A binder for YybR, a putative helix-turn-helix transcriptional regulator, has to satisfy two kinds of chemistry at once. The site mixes oily side chains and a proline-rich loop with positively charged arginines and lysines, so covering the greasy patches risks burying charges without partners.

The target sequence: MVRKIYDCANGCPVETTLQVISGKWKCVILFHLLNNKICRFGELEKLMPGCSRRMLALQLKELELDKIIHKDIYSIMPPITEYTLTELGRTLEPVVVEMNRWGNKYNQILFKNGNELPVDK

The starting design, an 83-residue minibinder that meets the target with two helices: SKLSPEDEEDVLRMEFEHFYFDEQMAKAKELFEKENAEKGGDSPEAKANYEKDYDKFMDKAWKKAEKKFEDEFEKYKAKQAAQ

Every structure and outcome here comes from computation, and none has been measured. Each variant edits the best design so far and is compared with it.

## H18→T + Y76→V

Binder H18 lies against target F41, A57 and T81 and hydrogen bonds to Y83, while binder Y76 covers target M77 and P78. Does H18→T + Y76→V weaken or strengthen the association?

It is predicted to weaken it. No reliable bound arrangement emerges. Shrinking both rings may remove too much packing, but neither edit can be blamed individually.

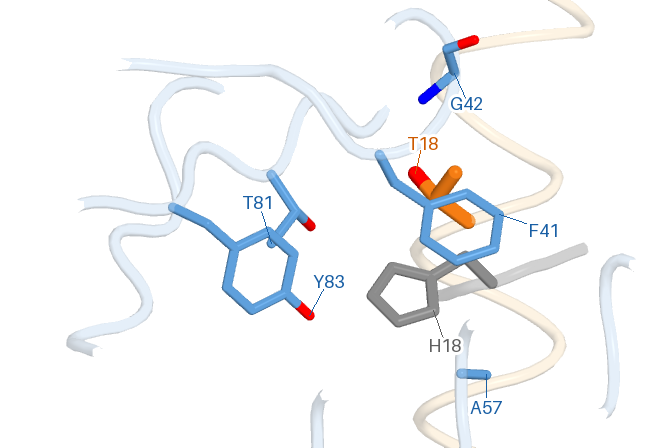
H18→T laid onto the earlier pose, with the old side chain gray, the new one orange, and target residues including F41, A57, T81 and Y83 blue. Each close-up shows one of several predicted models, with close polar atoms joined by dashes; some don't hold up in repeat predictions, and the text doesn't count them.

## F19→Y

Binder F19 rests on target P79. Were the binder to carry F19→Y, how would it fare?

Likely worse than the starting design, and its placement becomes uncertain. Tyrosine adds only a hydroxyl, which suggests that this nonpolar spot has little tolerance for extra length or polarity.

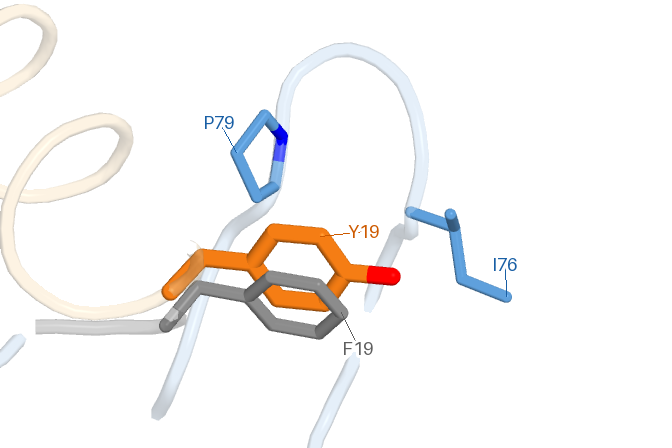
F19→Y beside target I76 and P79.

## W62→F

On the second helix, binder W62 leans against target R53 and R54. Does W62→F reduce affinity?

No, predicted affinity stays about the same, and the edit is not kept. The smaller ring touches target R54 and L58, and binder D22 gains a salt bridge to target K61. In this setting, the exchange appears to be an even one.

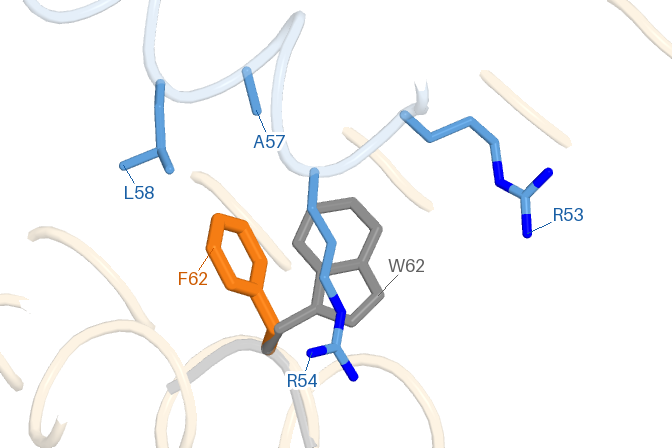
W62→F with target R53, R54, A57 and L58.

## L12→I

Binder L12 sits against P78 in the target's loop. Is L12→I bad news for binding?

No, the prediction is neutral, and leucine stays. Isoleucine only grazes the proline, but binder E15 now touches target P79 and binder D22 pairs with target K61, perhaps making up the difference.

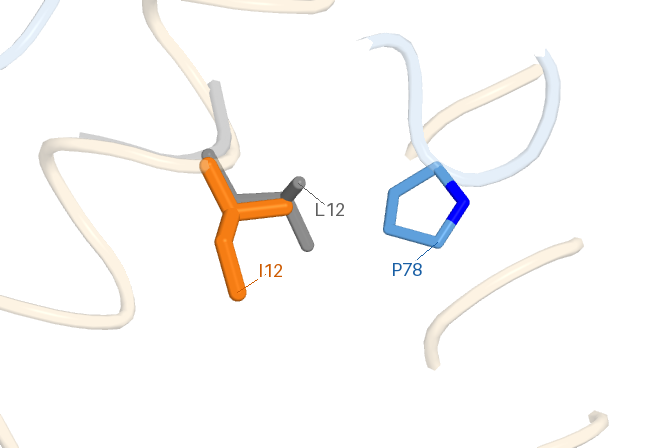
L12→I next to target P78.

## L12→A + D59→N

Binder L12 covers target P78, whereas binder D59 hardly reaches target R54. Would L12→A + D59→N compromise the binder's hold?

Yes, the predicted hold is weaker, with no dependable pose to inspect. Alanine may be too short to cover the proline, although removing a negative charge near an arginine could also contribute.

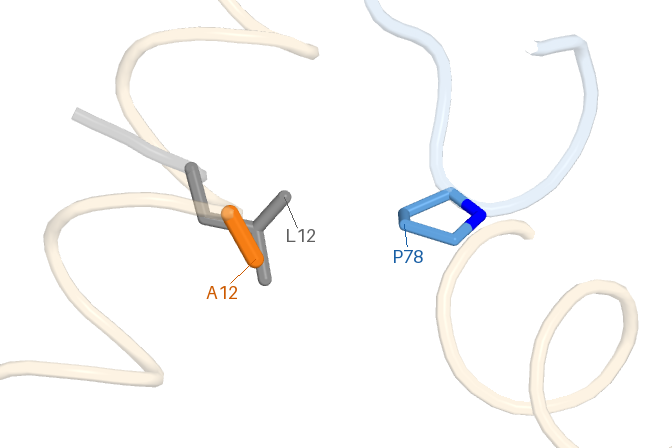
L12→A laid onto the earlier pose, near target P78.

## D59→E

Binder D59 sits on the second helix, just brushing target R54. What is the expected effect of D59→E on binding?

Essentially none. Glutamate keeps the charge and adds reach, yet its contact with the arginine remains marginal. The starting sequence is still the best design so far.

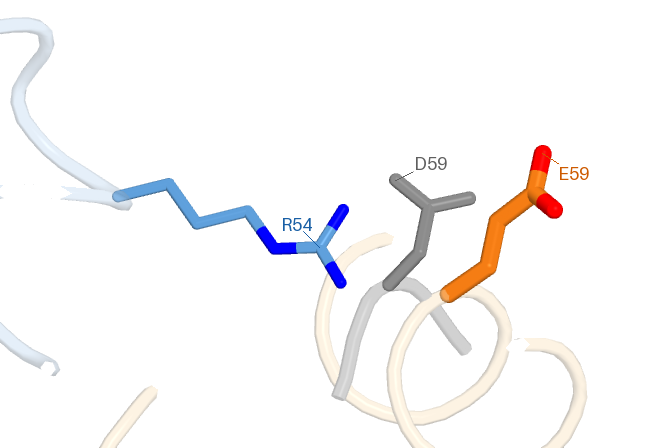
D59→E near target R54.

## F21→M + A26→D

Binder F21 lies over target A57 and L58, while binder A26 has no lasting contact. Does F21→M + A26→D weaken or strengthen the association?

It strengthens the modelled association, and both edits carry forward. Binder M21 only skims target A57, but binder D26 and D22 both form salt bridges to target K61. The bridge from binder D7 to target K46 disappears. Better charge pairing around K61 is a plausible reason for the gain, though the methionine's share cannot be separated out.

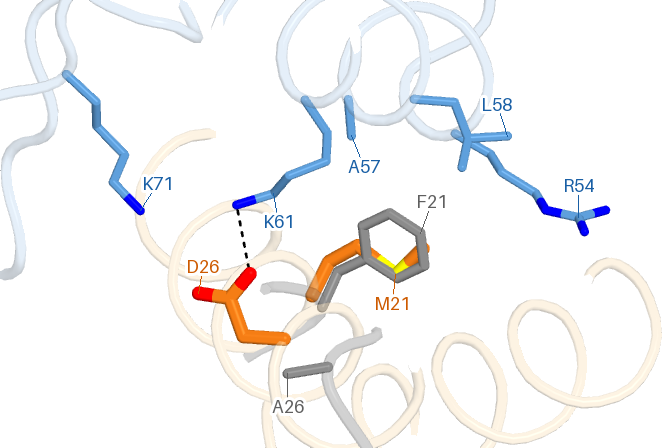
F21→M + A26→D with target R54, A57, L58, K61 and K71.

## Q80→M

Q80, near the binder's C terminus, makes no consistent contact with the target. How would a binder carrying Q80→M fare?

Likely on par with the best design so far, so glutamine stays. Methionine finds no partner either, presumably because the position is too far from the target.

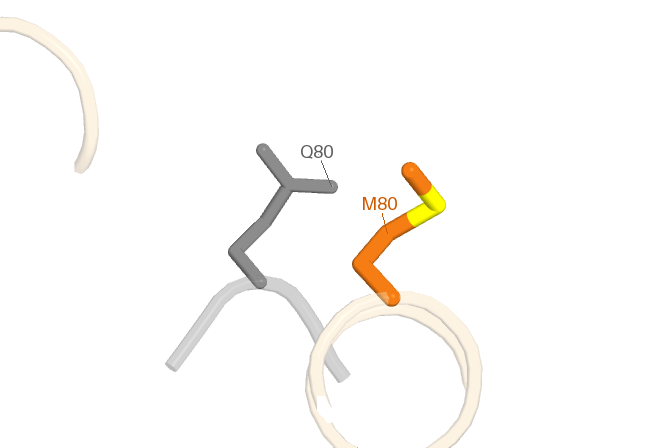
Q80→M, with no target residue close enough to draw.

## E17→D + F19→L

Binder E17 lies along target R53 and forms a salt bridge with it, and binder F19 now touches target I73 as well as P79. Does E17→D + F19→L reduce affinity?

Yes, predicted affinity falls sharply, and the binder cannot be placed with confidence. Both edits look conservative, but aspartate shortens the reach toward the arginine and leucine gives up a broad, flat ring. Either loss, or both, could be responsible.

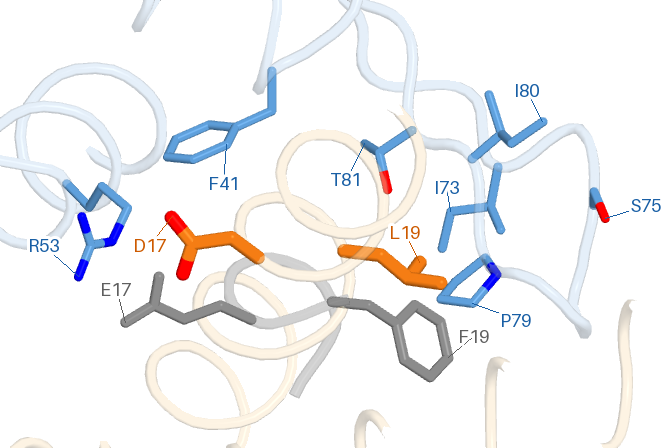
E17→D + F19→L laid onto the earlier pose, with target residues including R53, I73 and P79.

## H18→M + D22→Q

Binder H18 nestles among target F41, A57, T81 and Y83, hydrogen bonding to the last. Binder D22 bridges to target K61 and K71, though it also lies near the target's negative E64. Is H18→M + D22→Q bad news for binding?

Yes, predicted binding suffers badly, and no trustworthy pose remains. Neutralizing the aspartate may cost more in lysine pairing than it saves in repulsion, and methionine may also fit poorly in place of histidine.

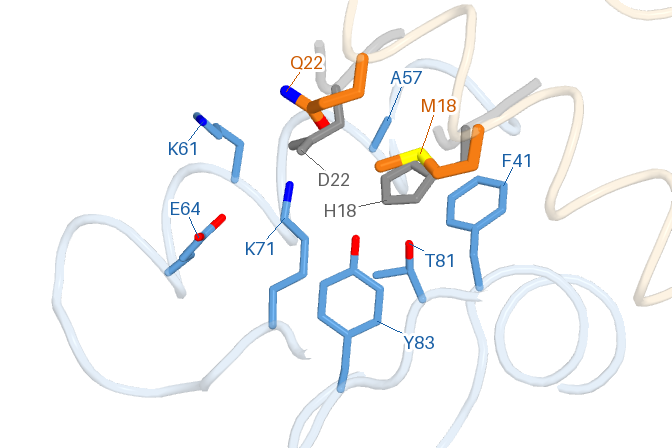
H18→M + D22→Q with target residues including F41, K61, E64, K71 and Y83.

## F19→V + M25→A

Binder F19 spans target I73 and P79, and binder M25 stretches across target A57, L58 and K61. Would F19→V + M25→A compromise the hold?

Yes, the hold is expected to loosen. Valine reaches only P79, and alanine makes no lasting contact. Binder D7 regains its bridge to target K46, but binder H18, D22 and W62 lose contacts with target A57, K61 and R53, respectively. Trimming these hydrophobic side chains seems to unsettle other parts of the interface too.

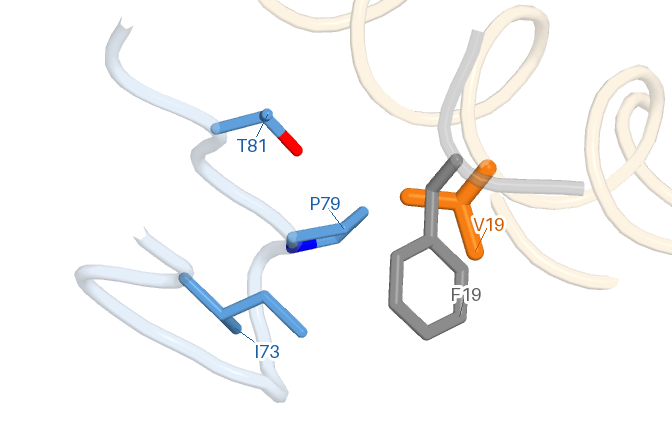
F19→V with target I73, P79 and T81.

## W62→F alongside M21 and D26

Binder W62 still rests on target R53 and R54, but the design now includes M21 and D26. What effect should we expect from W62→F here?

It is expected to enhance binding, and it is kept. Binder F62 again touches target R54 and L58. This time binder M21 settles against target R53 and A57, and binder E66 takes over from D59 in a salt bridge to target R54. The smaller ring may give the methionine room to settle, which would explain why the same edit is neutral with phenylalanine at binder position 21.

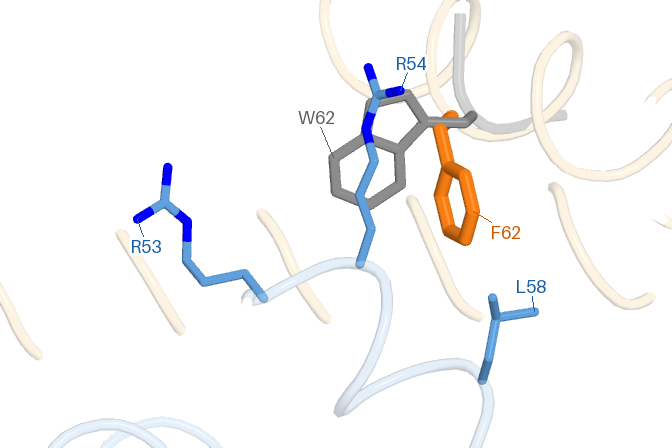
W62→F with target R53, R54 and L58.

## M25→E

Binder M25 covers target A57, L58 and K61. Does M25→E weaken or strengthen the association?

It greatly weakens the computed association, leaving no convincing bound arrangement. An acid beside a lysine might look attractive, but this position also covers nonpolar surface. Stripping water from a carboxylate there probably costs more than a salt bridge could repay.

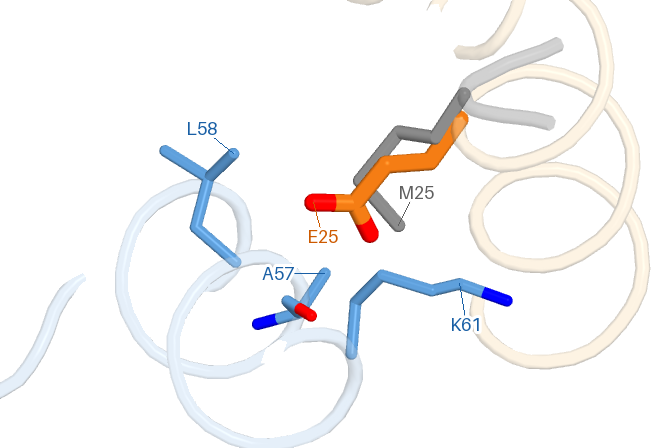
M25→E laid onto the earlier pose, with target A57, L58 and K61.

## M14→L + H18→V

Binder M14 touches target G42, E45 and R53. Binder H18 contacts target F41, A57 and T81 and keeps its hydrogen bond to Y83. Were the binder to carry M14→L + H18→V, how would it fare?

Likely better, and both edits join the best design so far. Both new side chains press against target F41, and the leucine also touches R53. Binder E33 gains a hydrogen bond to the backbone of target M1. Meanwhile binder E15 loses its bond to the backbone of target G42, and binder E17 and M21 stop packing against target R53.

Hydrophobic cover for F41 may outweigh those losses, though the credit belongs to the pair. The histidine's hydrogen bond is dispensable here, so the earlier setbacks with threonine and methionine may reflect their particular fit or their companion edits.

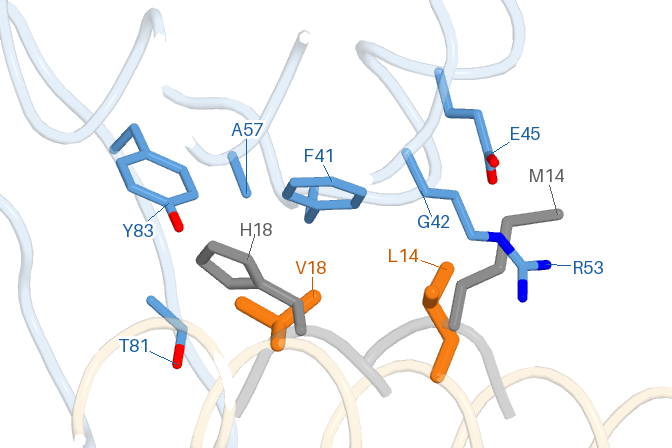
M14→L + H18→V with target residues including F41, R53, T81 and Y83.

## K29→E + E66→D

Binder K29 lies against target L65, and binder E66 pairs with target R54. Does K29→E + E66→D reduce affinity?

No, modelled affinity is about unchanged, and neither edit is kept. Both contacts survive, and binder F62 renews its touch on target L58. Tolerating a charge reversal suggests that binder position 29 works mainly through the carbon portion of its side chain.

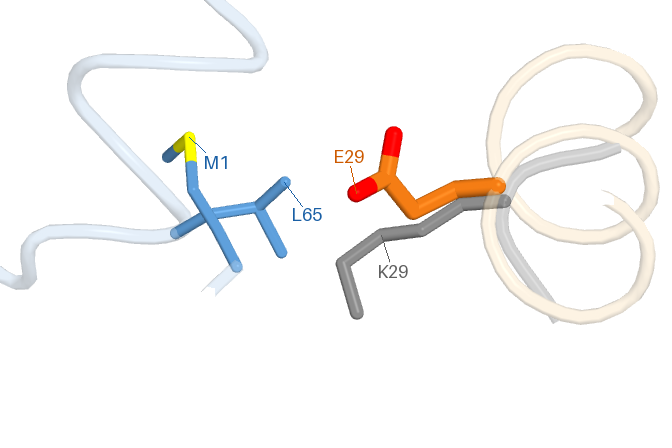
K29→E near target M1 and L65.

## K29→Y

Binder K29 is therefore still in place beside target L65. Is K29→Y bad news for binding?

No, it is good news: predicted binding rises, and the edit is kept. Tyrosine lies against target L65 and M1 and hydrogen bonds to the M1 backbone, a role that binder E33 gives up. Binder D26 also gains a bridge to target K71, and binder Y54 meets target E62. A ring with a polar tip seems well suited to oily side chains next to exposed backbone.

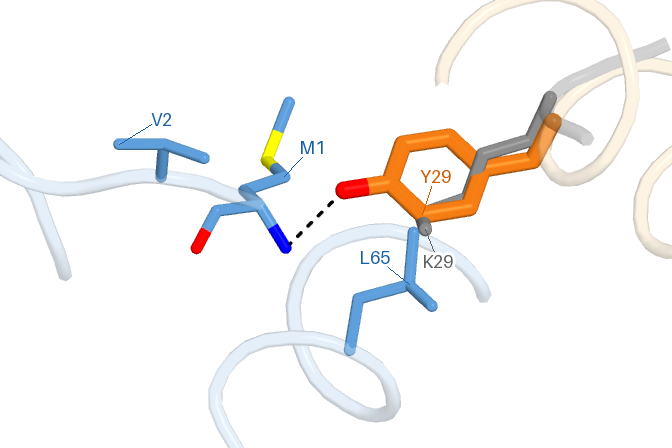
K29→Y with target M1, V2 and L65.

## F62→W

Binder F62 now rests against target R54. Would restoring the larger ring with F62→W compromise the hold?

Yes, the predicted hold weakens, so phenylalanine stays. Tryptophan recovers contact with target R53, but binder E66 loses its bridge to target R54 and binder Y29 loses its hydrogen bond to target M1. The extra bulk may shift how the helices sit.

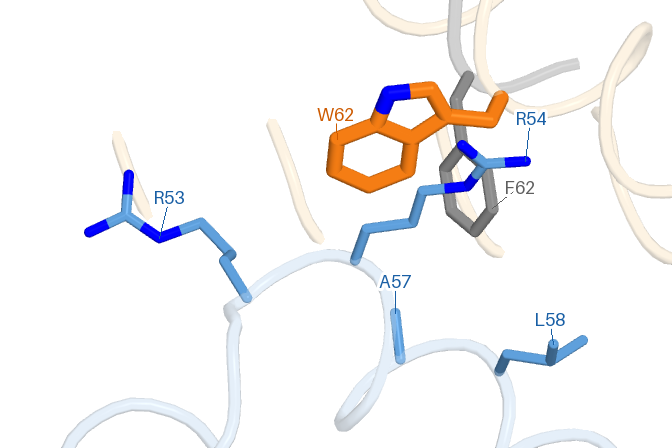
F62→W with target R53, R54, A57 and L58.

## What the predictions favor

The best design overall carries M14→L + H18→V + F21→M + A26→D + K29→Y + W62→F. It is predicted to bind far better than the start, with a confidently modelled interface.

Its sequence: SKLSPEDEEDVLRLEFEVFYMDEQMDKAYELFEKENAEKGGDSPEAKANYEKDYDKFMDKAFKKAEKKFEDEFEKYKAKQAAQ

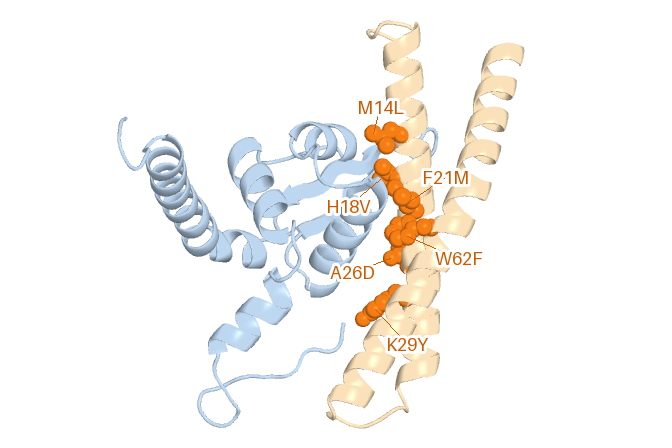
The whole final complex, with the target pale blue, the binder pale orange and side chains that differ from the start as orange spheres.

The predictions favor a hydrophobic stripe along the binder's first helix. Binder L14 and V18 cover target F41, binder F19 spans target I73 and P79, and binder M25 lies over target A57 and L58, with binder M21 alongside. Binder L12 and F16, helped by Y76 from the second helix, hold the target's loop from M77 to P79. At the other end of the stripe, binder Y29 offers target M1 both a ring and a hydrogen bond.

Around this stripe, they favor acids facing the target's positive charges: binder E17 for target R53, binder D22 and D26 for target K61 and K71, and either acid at binder position 66 for target R54. At binder position 62, phenylalanine is preferred to tryptophan once M21 and D26 are present.

The clearest things to avoid are an acid at binder position 25 and a hydroxyl on the ring at 19. Smaller side chains at binder positions 12, 17, 19, 25 or 76, or a neutral one at 22, also look risky, although that evidence comes only from paired edits.